Q: The target is a DUF6292 domain-containing protein from Streptosporangiaceae: MGTPDRTDPRGHVHRADPRGYVQAVAAALAELGLENGGAVPDDRPGGPRRVLVIHFDGGFGTENINFADAEALRLGWDEERGWTLQEVLPGRFRPFRIDYHDLGLGLVPEPSQVAEVVRRALGEDLRLRPGEGPRLRRAADDDPALEAALAPYA

The starting design is an 83-residue minibinder: MMTIEEMYEELRELMRRIFKLFRELKENKDLDEDEREELKREIEELINQAFEVIEELKKFEEDDVLNDAAQILRHIKRRVANR

Folding the sequences together gives this model.
């Protein structure tokens, strides 16, 4: 049991794949009757940032009193800001614009909690905060707590 | 020879039509098998047209809305294939 090696290799924090977690949320939504296409990575150019979306099948205005004018609804997960309900609306000179509604639940709330908040928001039982929520972390940060929270769903 | 503005307007109209037809496919319980297949083909043709406009716009624009549109269209295409 000698003197510890002074090399302290950083950077072996294992980054969990969040798809399992986001898919668990998609499944919880479906259990509440909020049909959707499951977790899809947000294929943005070049970034290491983990972002996924869940596209709702029935969110095109006819099943959704609070969002009747939306062209589409989706639920976004972002490793920096957490969950947002995203309203796709007509744009003037763009195909559409997206209005964000913050769930205010942190980065890895229980899937059933996310689904219930969405159900209540769509049912007029809950008003979500407009906009994207606060940045809770930066994607480049080492965050073992986040990785541990995501790992059980992998 | 379409301008960039004209291409965005075309994409907007294509997406509007796709959303409307997909809602009809999902919600109209009176479609027979032939009508259902024709509606699916129409949606798929419009989606192909929208992808062409998106790819052309990407030659000139770095705009997150184009990536969002493509993702939404891939979702609808997958759901149409499964119906």
């Amino acid at each position: 049991m000698g003197t510890p090696d002074r090399t302290d290799p950083r950077g072996h924090v294992h980054r969990a794949d969040p798809r399992g977690y986001v898919q668990a949320v998609a499944a919880a939504l479906a259990e509440l009757g909020l049909e959707n296409g499951g977790a899809v990575p947000d294929d943005r150019p070049g970034g290491p940032r983990r972002v996924l979306v869940i596209h709702f099948d029935g969110g095109f205005g006819t099943e959704n009193i609070n969002f009747a004018d939306a062209e589409a609804l989706r639920l976004g997960w972002d490793e920096e800001r957490g969950w947002t309900l995203q309203e796709v609306l007509p744009g003037r000179f763009r195909p559409f614009r997206i209005d964000y509604h913050d769930l205010g639940l942190g980065l890895v709330p229980e899937p059933s909690q996310v689904a219930e908040v969405v159900r209540r928001a769509l049912g007029e039982d809950l008003r979500l905060r407009p906009g994207e929520g606060p940045r809770l972390r930066r994607a480049a940060d080492d965050d073992p707590a986040l990785e541990a929270a995501l790992a059980p769903y992998a | 020879m379409m301008t960039i503005e004209e291409m965005y307007e075309e994409l907007r109209e294509l997406m509007r039509r796709i959303f409307k037809l997909f809602r009809e496919l999902k919600e109209n319980k009176d479609l027979d098998e032939d009508e259902r297949e024709e509606l699916k083909r129409e949606i798929e043709e419009l989606i192909n047209q929208a992808f062409e406009v998106i790819e052309e716009l990407k030659k000139f624009e770095e705009d997150d809305v184009l990536n969002d549109a493509a993702q939404i269209l891939r979702h609808i295409k997958r759901r149409v294939a499964n119906r």

Where do they meet?

A: Binder helices 1 and 3 cover a nonpolar patch formed by target V88, P95 and F96. Around it lie the target's charged D42, R44, D57, E71, R74 and R94. All structures and changes in binding here are computed, and none is confirmed by measurement.

Q: What do the binder mutations D68N and I72V do?

A: In helix 3, D68 forms salt bridges with target R44 and R74, close to the like-charged D42, while I72 rests against target V88 and F96. The variant is predicted to bind far worse and has no reliable placement. Losing either charge or nonpolar bulk could be responsible.

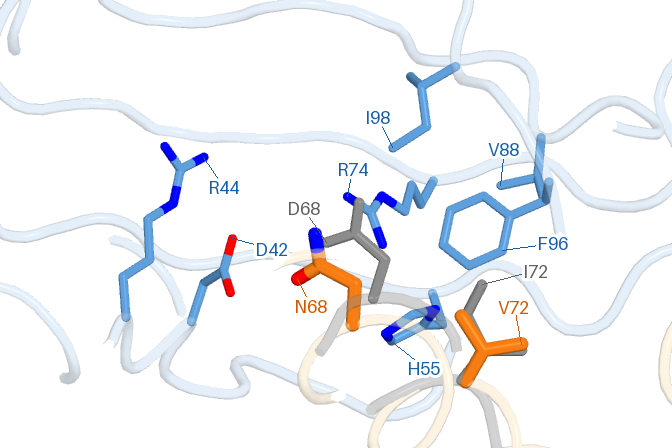
D68N and I72V are shown near target R44, R74, V88 and F96, with old side chains gray, new ones orange and target residues blue. The close-ups each come from a single predicted structure, whose polar contacts are dashed; the text goes by what most predictions agree on, which may be fewer bonds.

Q: What about D63E?

A: D63, in a binder loop, pairs with target R94. Predicted binding is about the same, so aspartate stays. Glutamate makes no lasting contact, suggesting that this salt bridge adds little.

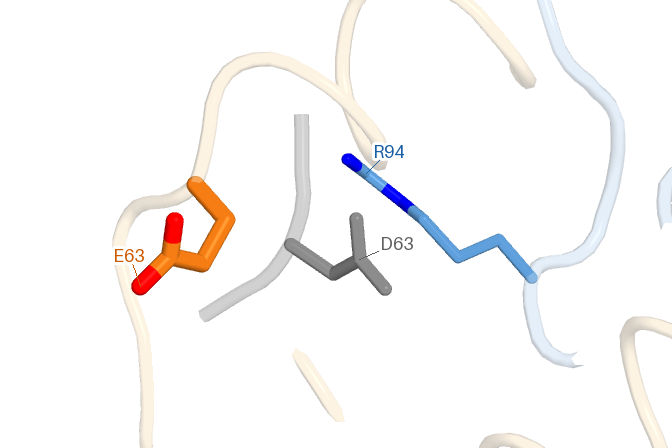
D63E is shown beside target R94.

Q: And E27N, in helix 1?

A: E27 only grazes target T62. The variant comes out level in the prediction and is set aside. Asparagine has no steady partner, and a new salt bridge between binder R23 and target E71 brings no evident gain.

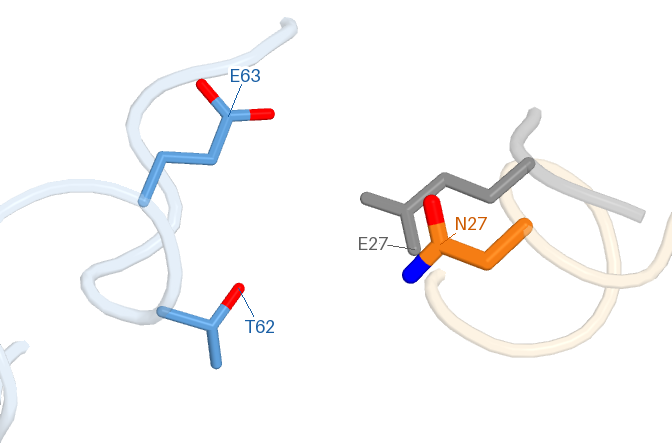
E27N appears with target T62 and E63.

Q: How does L11V fare?

A: L11, in helix 1, leans on target P95. The modelled interface holds steady, and leucine stays. Valine still reaches the proline, so a smaller nonpolar group seems sufficient.

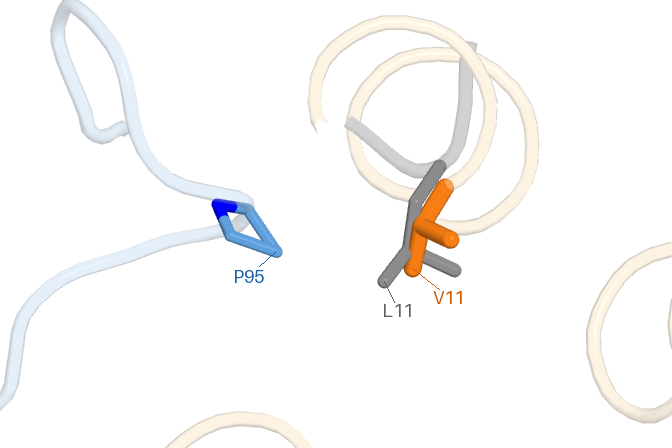
L11V is drawn against target P95.

Q: What happens with R83Y?

A: R83, the binder's last residue, has no stable target contact. Predicted binding is stronger, making this the best design so far. Tyrosine finds no partner either. Elsewhere, binder R23 pairs with target E71, and binder H75 loses its hydrogen bond to target D57. The contacts don't clearly explain the gain.

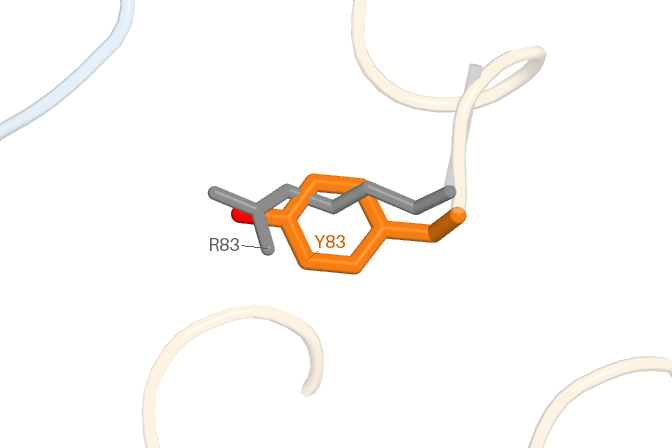
R83Y is shown with the old binder laid onto the new pose and no target residue near enough to draw.

Q: Building on that, what do R23M and H75A do?

A: R23, in helix 1, has that salt bridge to target E71. H75, in helix 3, touches target H55 and hydrogen-bonds to the F56 backbone. This variant comes out far behind in the prediction. Alanine still meets H55, but both polar links vanish, and either loss may matter.

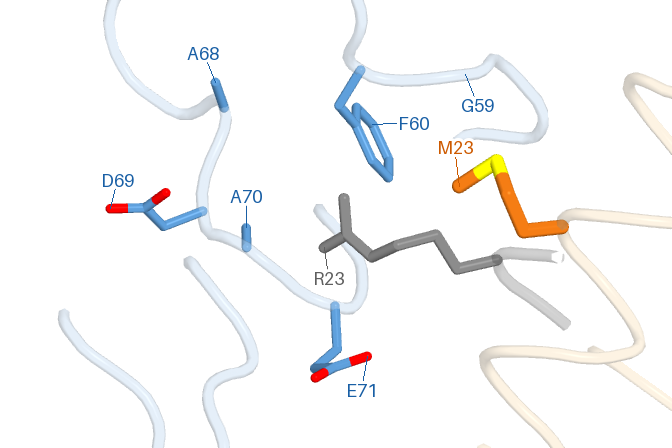
R23M is shown near target F60, D69 and E71.

Q: And F19L with N67D?

A: F19, in helix 1, lies against target E71, while N67, in helix 3, skims target D43, R44 and P45. The modelled interface deteriorates sharply. The new residues make similar contacts, though binder R23 loses its salt bridge. Removing the ring could be costly, as could adding an acid beside an aspartate-bearing loop.

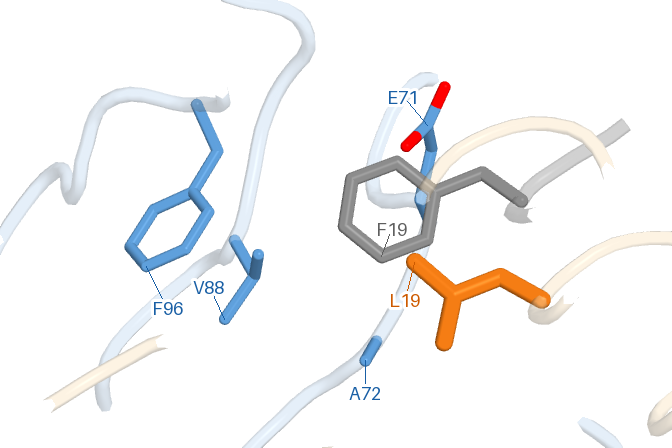
F19L appears among target E71, A72, V88 and F96.

Q: What does L11Q do?

A: It replaces the leucine resting on target P95, and the variant is predicted to bind worse. Glutamine keeps the contact. Since valine is tolerated, the likely problem is a polar amide against the nonpolar proline ring.

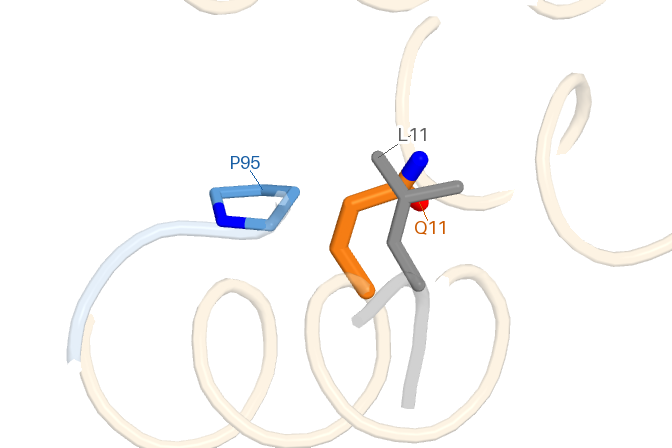
L11Q is drawn beside target P95.

Q: How about M15A and D68Y?

A: M15, in helix 1, and D68 both touch target F96, and D68 also pairs with target R44 and R74. Predicted binding is far weaker, with no dependable pose. Alanine may leave a gap, while tyrosine is bulky and cannot form salt bridges, but their effects can't be separated.

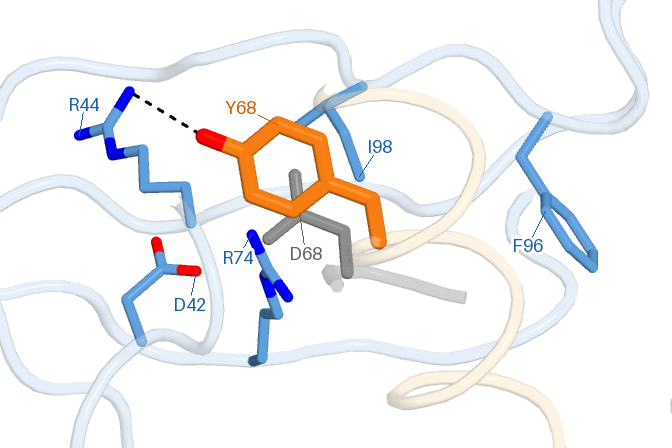
D68Y is shown with target D42, R44, R74 and F96.

Q: What comes of N67Y and Q71L?

A: N67 brushes the target loop from D43 to P45, and Q71, a helical turn away, hydrogen-bonds to the backbone of target P41. The modelled interface improves greatly, and both mutations are carried forward. Y67 settles against target R44 and P45, and L71 against target D42. Broader packing on this loop probably outweighs the lost hydrogen bond, though neither mutation can be credited alone.

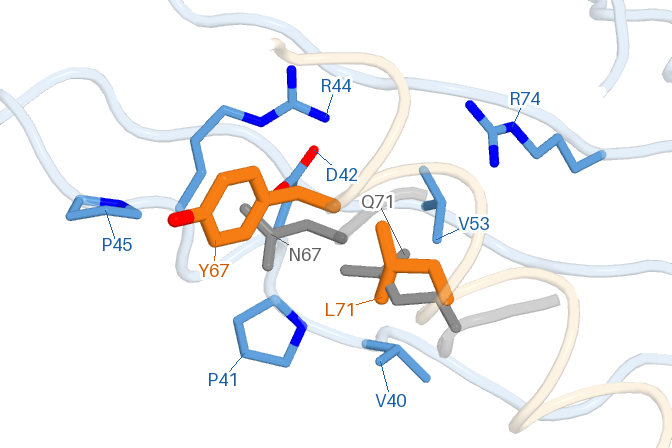
N67Y and Q71L face target P41, D42, R44 and P45.

Q: What if E27N comes with D64P?

A: E27 has no steady partner, while D64, at the start of helix 3, lies against target R44 and forms a salt bridge with it. The variant comes out ahead in the prediction and becomes the best design so far. P64 still touches R44, and N27 remains free. Binder F19 gains target P90, while binder D68 loses its bridge to R44. Proline may steady the helix's first turn, and the earlier neutral E27N result points toward D64P without proving it.

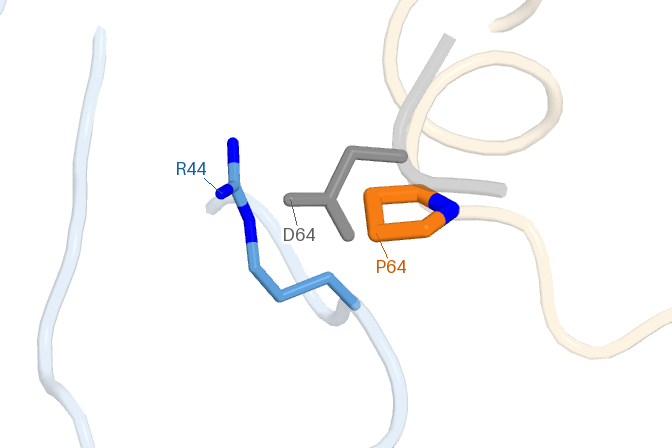
D64P is shown next to target R44.

Q: And Y67R?

A: Y67 rests on target R44 and P45. The variant is predicted to bind far worse. Arginine pairs with target D42 but sits near the positive R44, which also loses contact with binder P64. Repulsion and lost ring packing probably outweigh the new salt bridge.

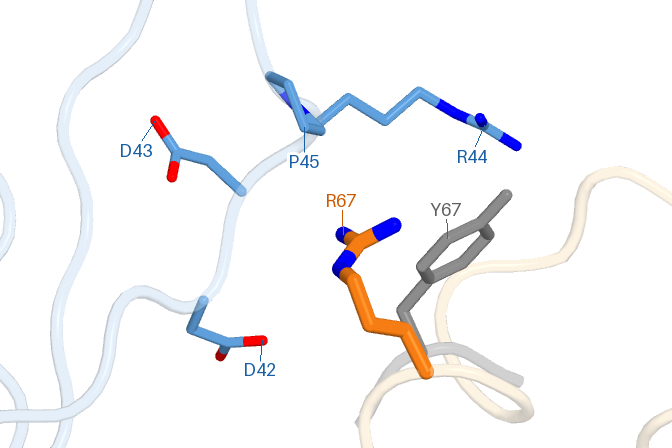
Y67R appears with target D42, D43, R44 and P45.

Q: What about R12K and M15F, both in helix 1?

A: R12 lies along target F93, R94 and P95, and M15 touches target P95 and F96. Predicted binding is essentially unchanged, so neither mutation is kept. Both new residues preserve those contacts, and K12 adds a hydrogen bond to the backbone of target R92. Similar chemistry seems to serve equally well here.

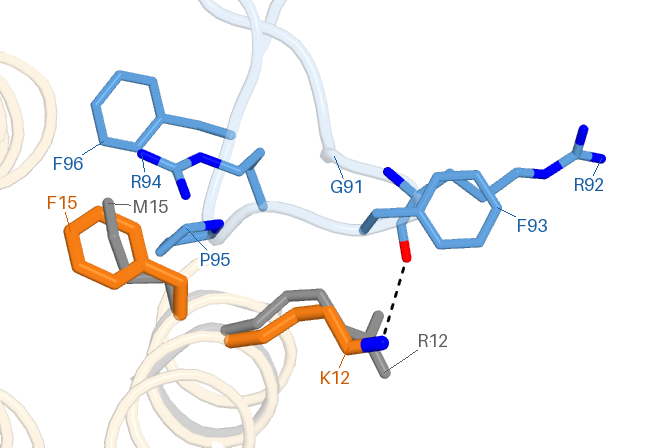
R12K and M15F are drawn along the target loop from G91 to F96.

Q: And R12K together with R78K?

A: R12 has those same loop contacts, and R78, in helix 3, forms a salt bridge with target D57. The prediction puts this variant far behind. K12 again bonds to the target R92 backbone, though it leaves F93, and K78 holds no steady contact. The missing salt bridge is a plausible cause, but the pair doesn't establish that.

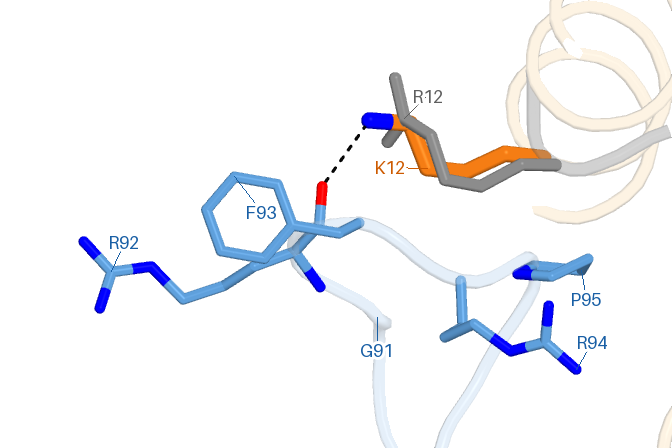
R12K is shown near target R92, F93, R94 and P95.

Q: How do R23K and I54V fare?

A: R23 pairs with target E71 and hydrogen-bonds to the target D69 backbone, whereas I54, in helix 2, has no stable target contact. The modelled interface is about as good as before, and the variant is not adopted. Lysine loses the backbone bond but keeps the salt bridge, so positive charge may be enough here. V54 stays off the target.

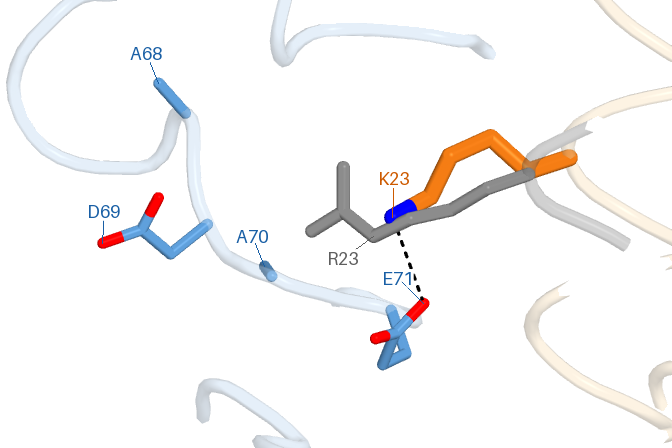
R23K appears beside target D69 and E71.

Q: What does R78K do alone?

A: It replaces the arginine paired with target D57, and predicted binding is far weaker. Lysine merely grazes target G37, and several helix 1 contacts shift. This mutation is therefore enough to account for the earlier pair's result. Arginine's longer reach and forked charged group probably secure D57 where lysine cannot.

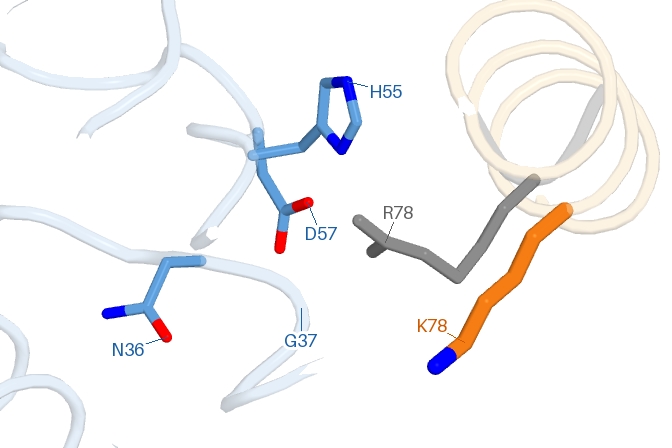
R78K is shown with target N36, G37, H55 and D57.

Q: And R12Q with Y67K?

A: R12 lines target F93, R94 and P95, and Y67 covers target R44 and P45. The variant is predicted to bind far worse, and its position on the target is uncertain. Lysine near R44 may repeat the trouble with Y67R, though R12Q could contribute.

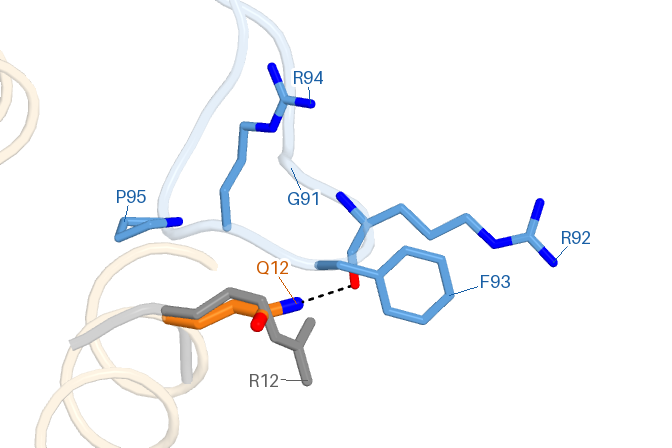
R12Q is drawn by target F93, R94 and P95.

Q: Which design is best overall?

A: The one carrying E27N, D64P, N67Y, Q71L and R83Y, which has a confidently modelled interface and is predicted to bind far better than the start: MMTIEEMYEELRELMRRIFKLFRELKNNKDLDEDEREELKREIEELINQAFEVIEELKKFEEDPVLYDAALILRHIKRRVANY

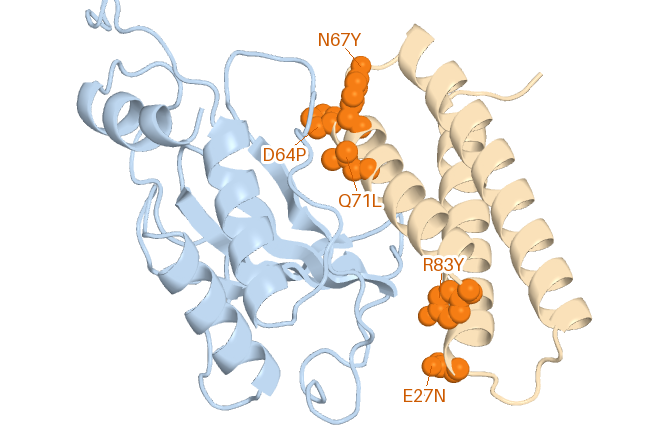
The final complex shows the target in pale blue and the binder in pale orange, with side chains that differ from the start as orange spheres.

Q: What does this target want from a binder?

A: The predictions favor nonpolar cover over target V88, P95 and F96, supplied by binder L11, M15, F19, V65, A69 and I72, with R12 alongside. Position 11 tolerates valine but suffers with glutamine. Against the target loop from D42 to P45, they favor aromatic Y67 together with nonpolar L71, plus P64 at the helix start.

Around that core, the favored design pairs binder R78 with target D57, binder R23 with target E71, and binder D68 with target R74. Lysine appears acceptable at 23, but not at 78.

The predictions argue against positive charge at 67. Less certainly, because those mutations come in pairs, they also disfavor removing the charge at 23 or 68 and shrinking the side chains at 15, 19, 72 or 75.